# Designing a minibinder for an oily, basic surface on an archaeal protein

The target surface poses a mixed chemical problem. Much of it is oily, built from leucine, isoleucine, valine and phenylalanine side chains, and a binder must cover these with nonpolar groups of its own. Scattered among them are lysines and arginines, which carry positive charge, and stretches of backbone that can still form hydrogen bonds. A good binder must therefore be greasy in some places and polar in others, and the difficulty lies in knowing which is which.

The target is an N-terminal domain-containing protein from the archaeon *Candidatus Nitrosotalea okcheonensis*. The binder is an 80-residue minibinder made of three helices. Every structure and every binding effect described here was computed, and none was measured in a laboratory.

Target sequence: MTIQKALEELGNIVKLFSSQELPEMCKQVFIKNVGPSRKWSLGNRLVMLLHGTADARGYRQWQESGRYVKKGAKAFYILAPMIRHKKVVNEEGKEDDVKFPVGFIGIPVFRYEDTEGKAI

Starting binder sequence: SKEERRKEKKRLIKILNRLQKRSEEMIERAFREDPPYSEEVLREFLRSLREFFVFLYKEVIRLARGGSKEDYFRILYELF

Predicted starting complex, target first:
């Protein structure tokens, strides 16, 4: 997953705000969201809105909840930063652990609507 | 100058972080608390959020055209 994809998703998010359905979609994402995506960044939760769902999880996460991804369902991707840790000497001469973002990784997730199984 | 551009990017990141935090707080108030946070409050909030993301997108594009990958990468990193 590249920085270009992150820029494209930002552009798609801007377009989302022209939708007349957005207030209801926000209720679903920000009020009714009890799954792991409730802890995602604002950007990634808005990416979830772009795909018309209020609950998206990885394939394994769905299985752990008793639900299975339907045959033929397509994943969509949220963005996670790739971080490199490096020890550097700060202005005071002390060793410090500094995080360097080095890119983005796409995390495949599936919509609740594309799963079946246990009611949740 | 390099110094002025670095200060401007730092300022934009601070503004982004403040606006993201306020957006989350207003969403929680609009949806989780009963009146006065009604459908009208939600619509006003969403209009403000739209204006924020339009502004953010324009700034990211401007920084990208300036040729510095690190400038707009940091903003995207904070968003995601």
């Amino acid at each position: 997953m590249t920085i270009q994809k992150a820029l494209e998703e930002l552009g798609n998010i801007v377009k989302l705000f022209s939708s007349q359905e957005l207030p209801e979609m926000c209720k679903q994402v920000f009020i009714k969201n009890v799954g792991p995506s409730r802890k995602w960044s604002l950007g990634n939760r808005l990416v979830m809105l772009l795909h018309g769902t209020a609950d998206a999880r990885g394939y394994r996460q769905w299985q752990e909840s008793g639900r299975y991804v339907k045959k033929g369902a397509k994943a969509f991707y949220i963005l996670a930063p790739m971080i490199r840790h490096k020890k550097v000497v700060n202005e005071e001469g002390k060793e410090d652990d500094v995080k360097f973002p080095v890119g983005f990784i796409g995390i495949p997730v599936f919509r609740y609507e594309d799963t079946e199984g246990k009611a949740i | 100058s390099k110094e002025e551009r670095r200060k401007e990017k730092k300022r934009l990141i601070k503004i982004l972080n403040r606006l993201q935090k306020r957006s989350e707080e207003m969403i929680e108030r609009a949806f989780r608390e009963d009146p006065p946070y009604s459908e009208e409050v939600l619509r006003e909030f969403l209009r403000s959020l739209r204006e924020f993301f339009v502004f953010l997108y324009k700034e990211v594009i401007r920084l990208a055209r300036g040729g510095s990958k690190e400038d707009y990468f940091r903003i995207l990193y904070e968003l995601f």

In the starting model, the binder's helix 2 supplied much of the oily contact. Its F53 reached L10, I13, F17, L42 and L46 of the target, and its Y57 packed against L10, G11 and V14. Helix 3 and the chain end added L76, Y77, L79 and F80, which lay against target residues including A6, L10, P81 and F104. Two salt bridges completed the picture: binder E24 with target R45, and binder E39 with target K27.

Each variant below was compared with the baseline, meaning the best design up to that point. An edit joined the baseline only if its variant was superior. Before reading each outcome, try to predict it from the contacts of the old residue.

## L42K/F73I

Two nonpolar residues of the binder were edited together. L42, on helix 2, packed against target P23. F73, on helix 3, packed against target I3. The first edit brought in a positive charge, and the second replaced an aromatic ring with a smaller, branched side chain.

The variant was inferior by the score, and the baseline stayed as it was. Neither new residue was placed reliably enough for its contacts to be read. A likely problem is the charge of K42, which replaced an oily contact near the target's own K27, but the pair of edits leaves the blame undivided.

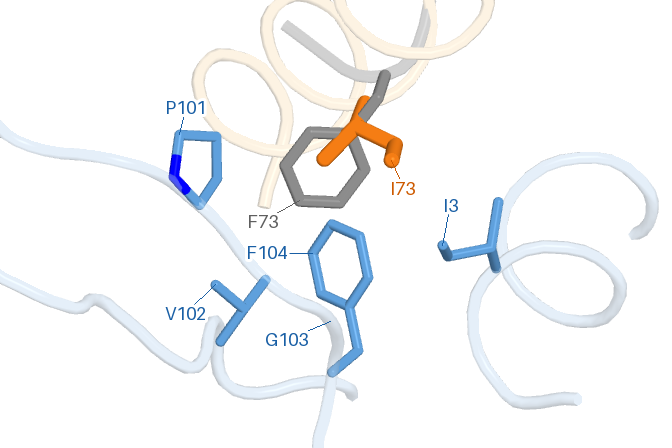
F73I in close-up, with the old side chain in gray, the new one in orange, and target residues I3, P101, V102, G103 and F104 in blue. In every panel, a dashed line is a polar contact in that particular model; a bond that most other predictions lack is treated as absent in the text.

## V41E/L79I

V41, on the binder's helix 2, had no steady contact with the target. L79, near the end of helix 3, packed against target L10 and G43, and its backbone was hydrogen-bonded to the backbone of G43. The edits gave position 41 a negative charge and swapped one oily side chain for another of equal size at position 79.

This variant was far superior by the score and became the new baseline. E41 still made no steady contact. I79 kept L10 and the backbone bond to G43, and its backbone gained a hydrogen bond to target S41. Elsewhere, binder Q20 now packed against S41 and hydrogen-bonded to the backbone of target L42, while binder S23 hydrogen-bonded to target R45. The salt bridge from E24 to R45 was lost, as were the contacts of F31 with I31 and Y72 with I3. The added polar contacts may explain the gain, but the two edits were never separated, so neither can claim it.

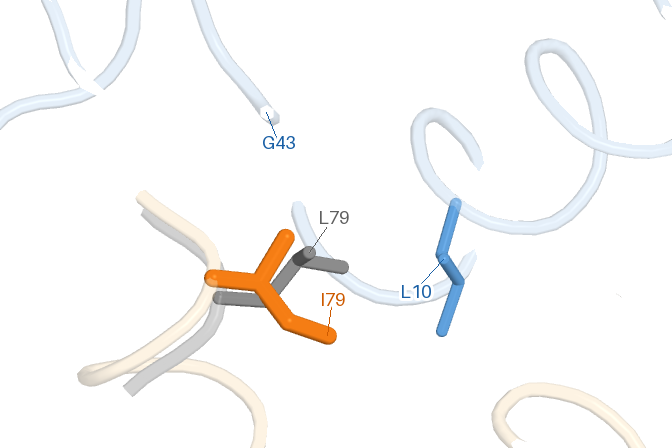
L79I in close-up, with target residues L10 and G43.

## M26R

M26, on the binder's helix 1, made only a marginal contact with target F30. The edit replaced a flexible, nonpolar side chain with a long, positively charged one.

The variant was far inferior by the score, so the baseline was kept. R26 found no steady partner, and the whole binder shifted on the target. Binder F31 now met target C26 and K27, but the contacts of Q20 with S41 and L42 disappeared, along with the bond from S23 to R45. A positive charge probably suits this site poorly, since the target already has several basic residues there.

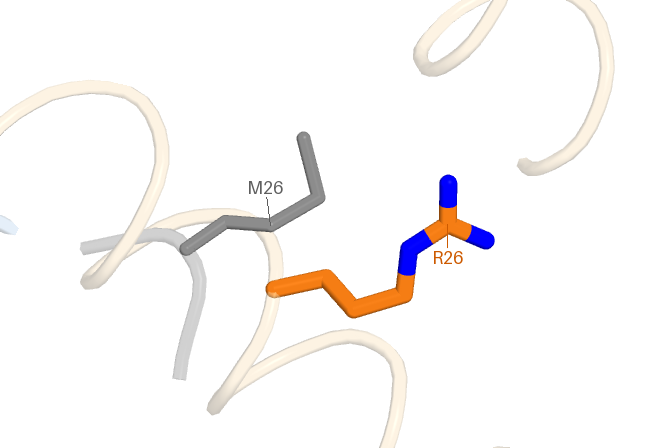
M26R in close-up, with the old binder laid onto the new pose and no target residue close enough to be drawn.

## R50W

In the baseline, R50 on the binder's helix 2 did two jobs. It packed against target F17, and its side chain hydrogen-bonded to the backbone of that same residue. Tryptophan offered a large aromatic surface in place of the charge.

By the score, the variant was inferior, and the edit was not carried forward. W50 still packed against F17, but the hydrogen bond was gone. The extra aromatic surface apparently did not make up for that loss.

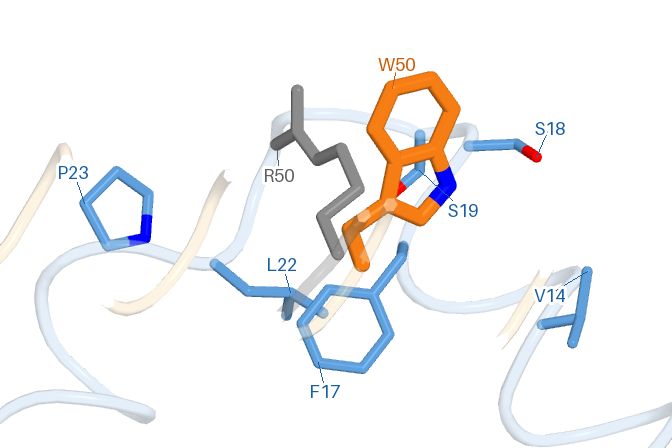
R50W in close-up, with target residues V14, F17, S18, S19, L22 and P23.

## F80Y

F80, the binder's last residue, packed against target A6, E9, I13, G43, L79 and F104. Its backbone also hydrogen-bonded to S41 and N44. The edit kept the aromatic ring and added a single hydroxyl group.

Small as the change was, the variant was far inferior by the score, and F80 stayed. The model did not place Y80 firmly enough for its contacts to be described. The likely reason is polarity: the hydroxyl was added to a ring surrounded largely by nonpolar target residues.

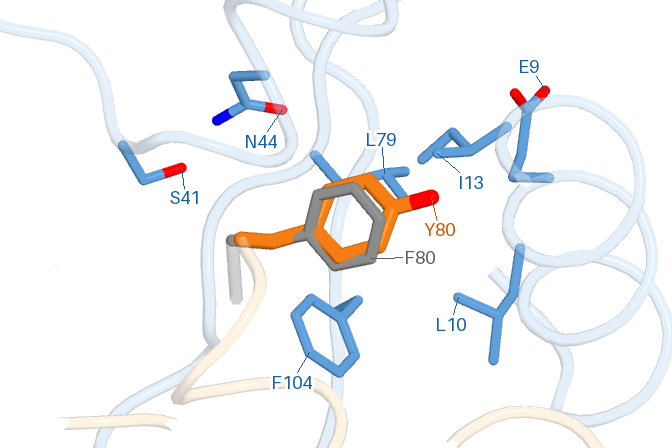
F80Y in close-up, with target residues E9, L10, I13, S41, N44, L79 and F104.

## E28F/Y72F

E28, on the binder's helix 1, had no steady target contact. Y72, on helix 3, only grazed target I3. Both became phenylalanine, which removed a negative charge from one position and a hydroxyl from the other.

The variant was far inferior by the score, and the baseline did not change. F28 still lacked a steady contact, while F72 packed more fully against I3. These contacts do not explain the result, and the two edits cannot be told apart. The variant does show that a better local contact need not bring a better predicted complex.

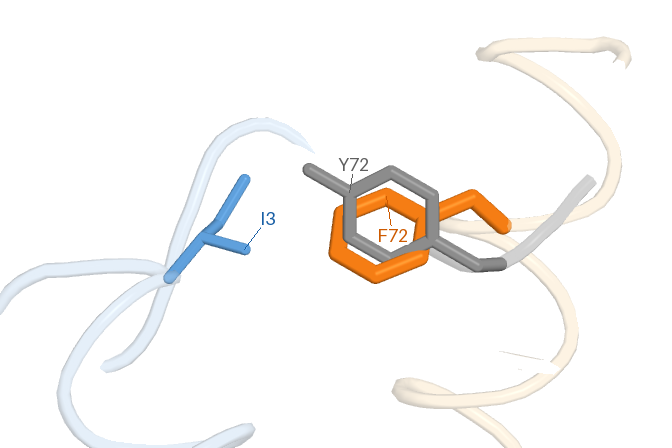
Y72F in close-up, with target residue I3.

## R50L

This variant returned to R50, which still packed against target F17 and hydrogen-bonded to its backbone. Leucine is nonpolar and shorter than arginine, and its side chain cannot form hydrogen bonds.

The result was far inferior by the score, and R50 remained in the baseline. No dependable contacts could be read for L50. The outcome is consistent with a need for the polar contact, which leucine cannot supply.

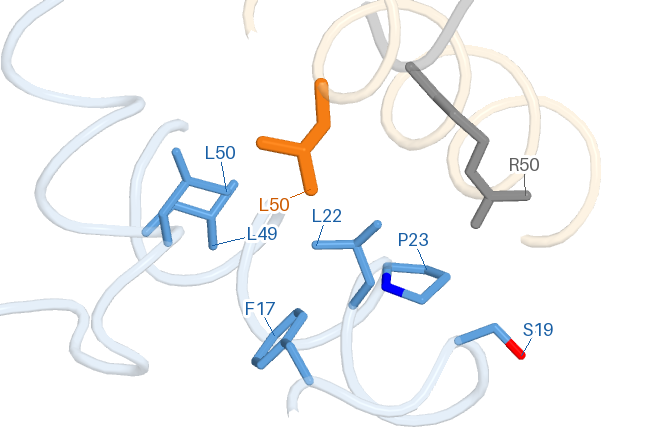
R50L in close-up, with target residues F17, S19, L22, P23, L49 and L50.

## Y37P

Y37 sat in the loop between the binder's helices 1 and 2 and packed against target I31. Proline is much smaller than tyrosine, and it lacks both the aromatic ring and the hydroxyl.

The variant was superior by the score, and P37 entered the baseline. It still packed against I31. Nearby, binder M26 now packed against I31 and binder L49 against target L46, while binder F31 lost its contact with V34. Proline is nonpolar, which suits its isoleucine neighbor, though the contacts alone do not fully account for the gain.

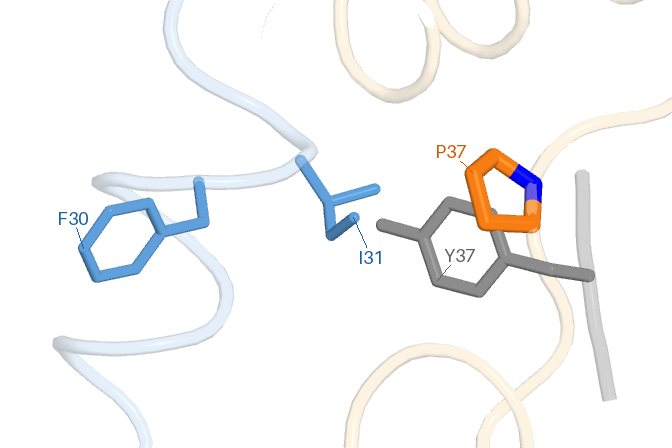
Y37P in close-up, with target residues F30 and I31.

## L16S

L16, on the binder's helix 1, made only slight contact with target L42. Serine is smaller and polar.

By the score the variant was inferior, so L16 was retained. S16 made the same slight contact, and the differences lay elsewhere. Binder F31 gained V34 and R38, and binder L56 gained L10. Against that, binder L46 lost L22, binder L76 lost A6, and R50 lost its hydrogen bond to the backbone of F17. That last loss may have contributed, but the local contact at position 16 explains nothing.

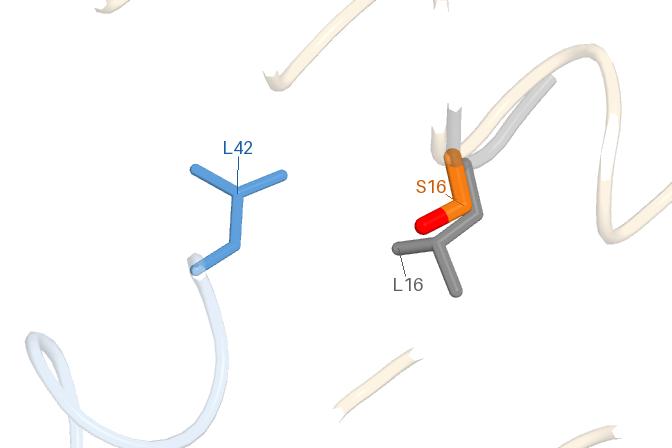
L16S in close-up, with target residue L42.

## R74V/L76R

Both residues sat on the binder's helix 3. R74 had no steady target contact, whereas L76 packed against target A6, L7 and F104. The edits removed a positive charge from the first position and placed one at the second.

The variant was far inferior by the score, and the baseline held. Neither V74 nor R76 could be placed with confidence. A charge facing three nonpolar residues is the likelier culprit, but this variant cannot separate it from the change at position 74.

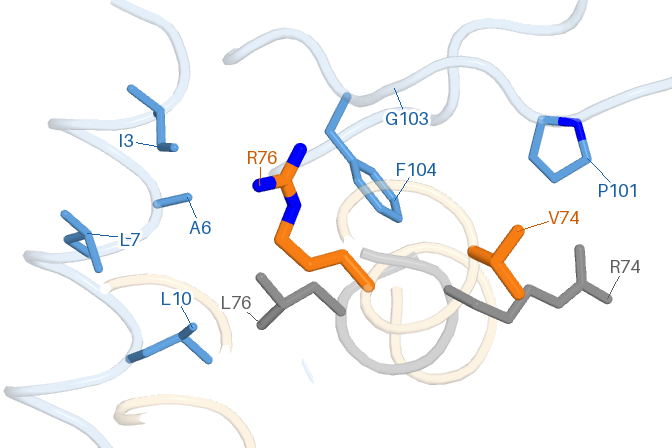
L76R and R74V in close-up, with target residues I3, A6, L7, L10, P101, G103 and F104.

## R50H

R50 again started with its packing on target F17 and its hydrogen bond to the F17 backbone. Histidine is polar and aromatic, but shorter than arginine.

This variant was far inferior by the score, and R50 stayed in place. H50 kept the packing but not the hydrogen bond. Binder M26 also lost I31, and binder L49 lost F30. Being polar was evidently not enough, perhaps because the shorter side chain could not replace arginine's contact.

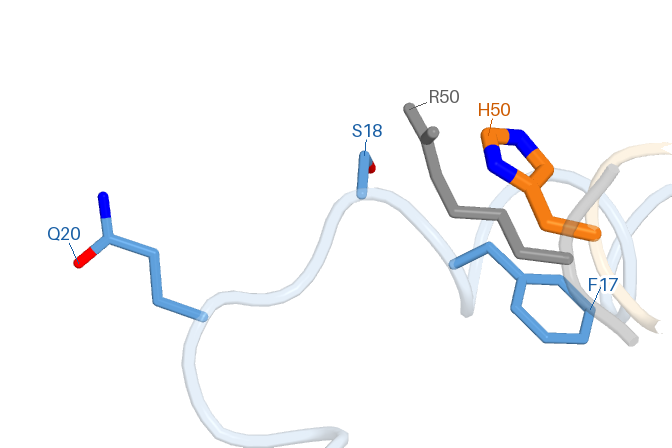
R50H in close-up, with target residues F17, S18 and Q20.

## Q20R

Q20, on the binder's helix 1, hydrogen-bonded through its side chain to the backbone of target W40 and L42, and it packed against S41 and L42. Arginine is also polar, but it is longer and positively charged.

The variant was far inferior by the score, and Q20 was kept. R20 retained only a faint contact with L42. The loss of both hydrogen bonds is the plainest explanation, and the new charge may also have been unwelcome near target R45.

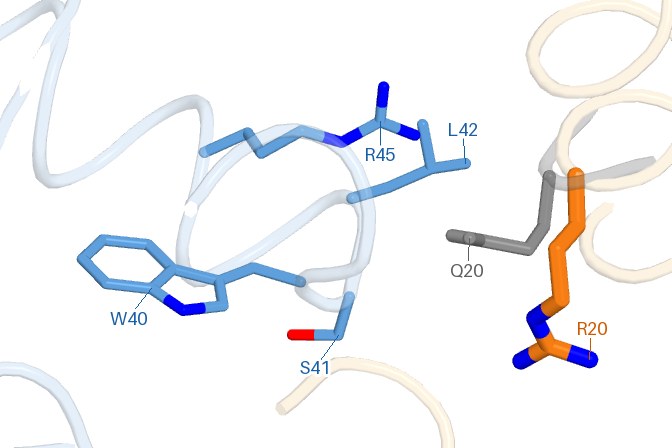
Q20R in close-up, with target residues W40, S41, L42 and R45.

## Q20T/L49I

Q20 kept the contacts just described. L49, on the binder's helix 2, packed against target F17, F30, L42 and L46. Threonine is a shorter polar residue than glutamine, while isoleucine matches leucine in size but branches differently.

Together the edits were far inferior by the score, and neither was carried forward. T20 barely reached L42 and had no hydrogen bonds. I49 kept F17 and L42 but lost F30 and L46, and binder F53 exchanged its contact with F17 for one with L42. Both positions lost contacts, so the cost cannot be assigned to either one.

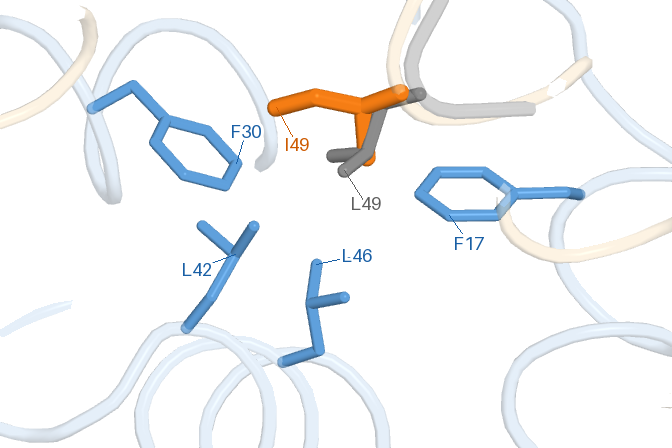
L49I in close-up, with target residues F17, F30, L42 and L46.

## A30S

A30, on the binder's helix 1, packed against target I31. Serine is only slightly larger, but it carries a hydroxyl.

The variant was superior by the score, and S30 joined the baseline. It still packed against I31, and its side chain now hydrogen-bonded to the backbone of that residue. Binder I27 also gained I31, and binder F31 regained V34. The likely benefit is a new polar contact won without giving up the old packing.

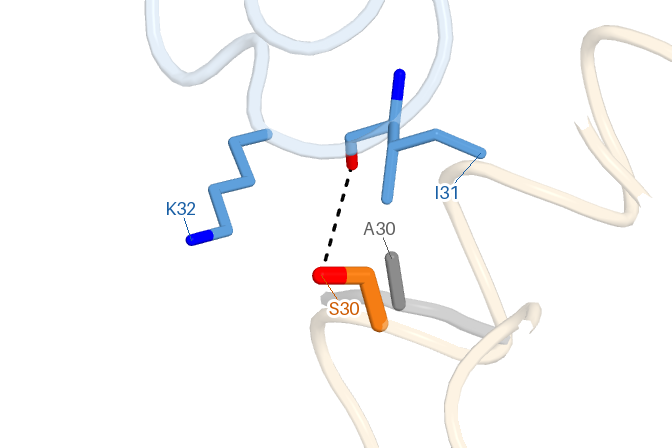
A30S in close-up, with target residues I31 and K32.

## M26R/Y77A

By now M26 packed against target I31. Y77, on the binder's helix 3, packed against target P81, I83 and P101. One edit introduced a positive charge, and the other cut a large aromatic side chain down to a methyl group.

The variant was far inferior by the score, and the baseline stood. Neither new residue had a trustworthy placement. Alanine is too small to cover what tyrosine covered, but with M26R alongside, the share owed to Y77A is unknown.

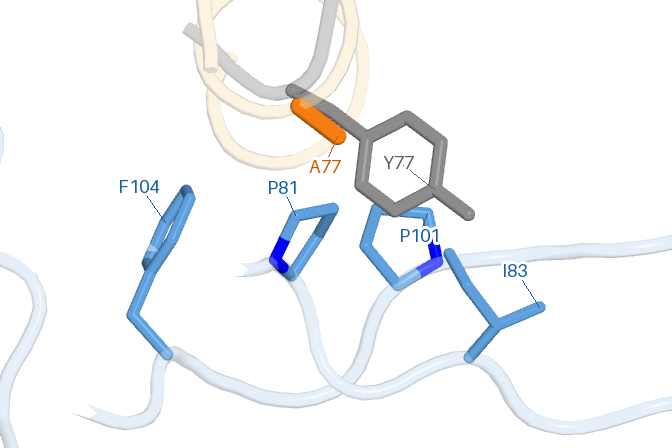
Y77A in close-up, with target residues P81, I83, P101 and F104.

## M26R on the newer baseline

Here M26R was tried alone, against a baseline that now held P37 and S30. The old methionine packed against target I31, a firmer contact than it had made when this edit was first tested.

The variant was far inferior by the score, and M26 was retained. The position of R26 was too uncertain for its contacts to be read. The edit therefore fared badly by itself on two different baselines, which fits the idea that a charge is a poor substitute for a nonpolar side chain here.

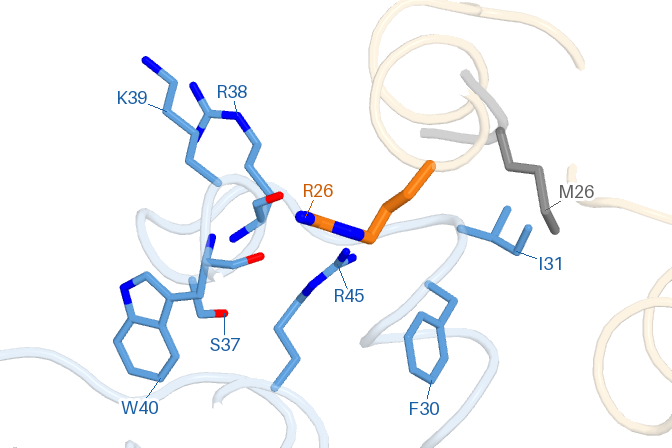
M26R in close-up, laid onto the earlier design's pose, with target residues F30, I31, S37, R38, K39, W40 and R45.

## R74K

R74, on the binder's helix 3, had no steady contact with the target. Lysine preserved the positive charge on a somewhat different side chain.

The two designs were level by the score, so the baseline was left alone. K74 made no steady contact either. With the charge unchanged and no partner to lose, an even result is unsurprising.

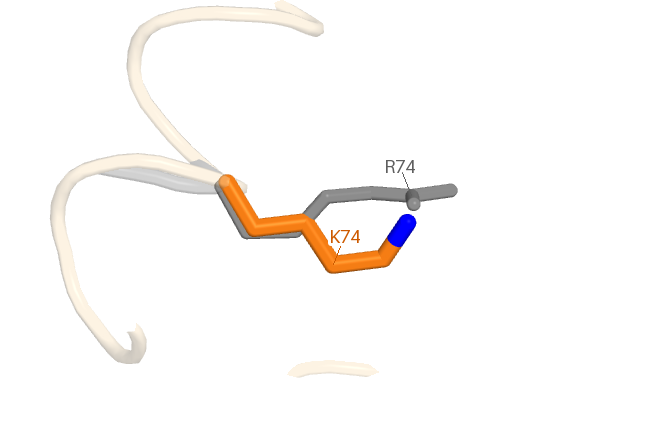
R74K in close-up, with no target residue close enough to be drawn.

## R50Y

R50 still packed against target F17 and hydrogen-bonded to its backbone. Tyrosine offered an aromatic ring with a hydroxyl.

The variant was inferior by the score, and R50 was kept once more. Y50 packed against F17 without the hydrogen bond, while binder E39 gained packing against target K27. As with the other replacements here, holding on to F17 was not sufficient once arginine's polar contact was missing.

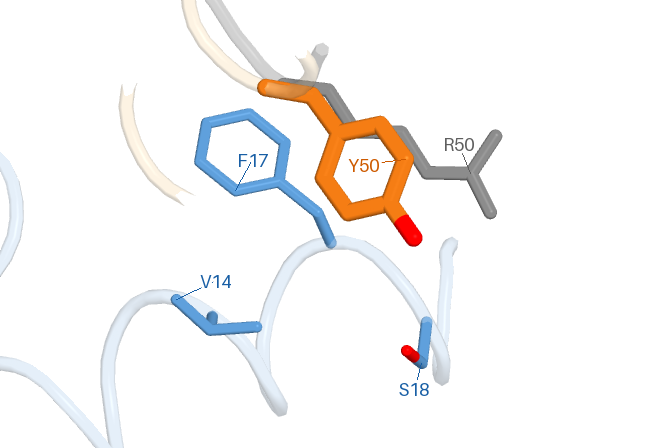
R50Y in close-up, with target residues V14, F17 and S18.

## F73L

F73, on the binder's helix 3, now packed against target I3, P101, V102, G103 and F104. Leucine is smaller and not aromatic, but still nonpolar.

The variant was on a par with the baseline by the score, and F73 was kept. L73 held I3, P101 and F104 and lost V102 and G103. The remaining nonpolar contacts were probably enough to offset the smaller surface.

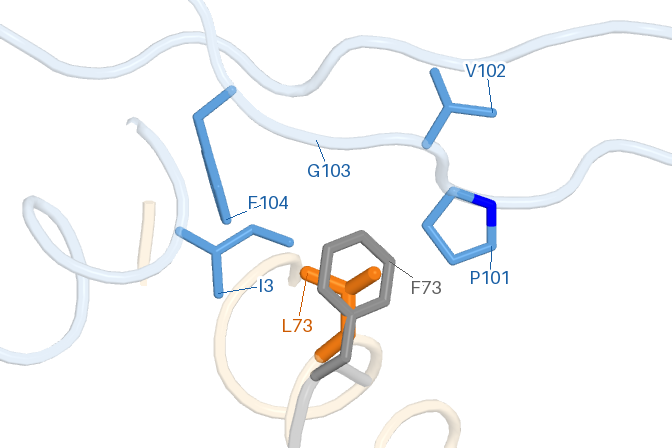
F73L in close-up, with target residues I3, P101, V102, G103 and F104.

## The final design

The best design carried V41E, L79I, Y37P and A30S. It was far superior to the starting design by the score, and its predicted interface was modelled with confidence.

Final binder sequence: SKEERRKEKKRLIKILNRLQKRSEEMIERSFREDPPPSEEELREFLRSLREFFVFLYKEVIRLARGGSKEDYFRILYEIF

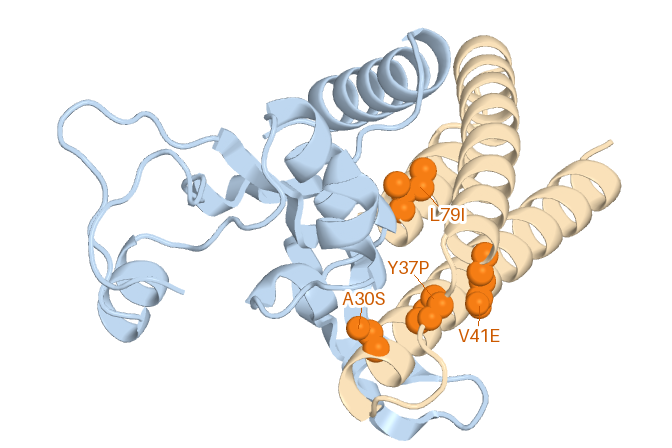
The whole final complex, with the target in pale blue, the binder in pale orange, and the side chains that differ from the start shown as orange spheres.

## What this target wants from a binder

The predictions favor a nonpolar core with a few well-placed polar contacts. On helix 2, binder L46, L49, F53 and Y57 cover target residues such as L10, F17 and L46. On helix 3, L76 and F73 face the surface around I3, A6 and F104. Most of these positions were never tested alone, so their importance is inferred from their contacts. At position 73, leucine was predicted to serve as well as phenylalanine.

F80 calls for a purely nonpolar ring, since even one added hydroxyl was predicted to be very costly. M26 should remain nonpolar, because arginine failed there each time it was tried. Charges at L42 and L76 also look unwise, though both were tested only alongside other edits.

Polar side chains pay off where they meet the target's backbone. R50 is the clearest case: tryptophan, leucine, histidine and tyrosine were all predicted to be inferior, and none showed arginine's hydrogen bond to F17. Q20 appears to play a similar role at W40 and L42. Arginine there did far worse, and threonine did too, though with L49I beside it. S30 adds a hydrogen bond to I31 without giving up its packing, and P37 suits the loop beside that same residue.

Acidic E39 pairs with target K27 and is worth keeping, although it was never edited. V41E and I79 arrived together in a much better design, so they are best kept as a pair until each is tested alone. Position 74, which touches nothing steadily, accepts either arginine or lysine.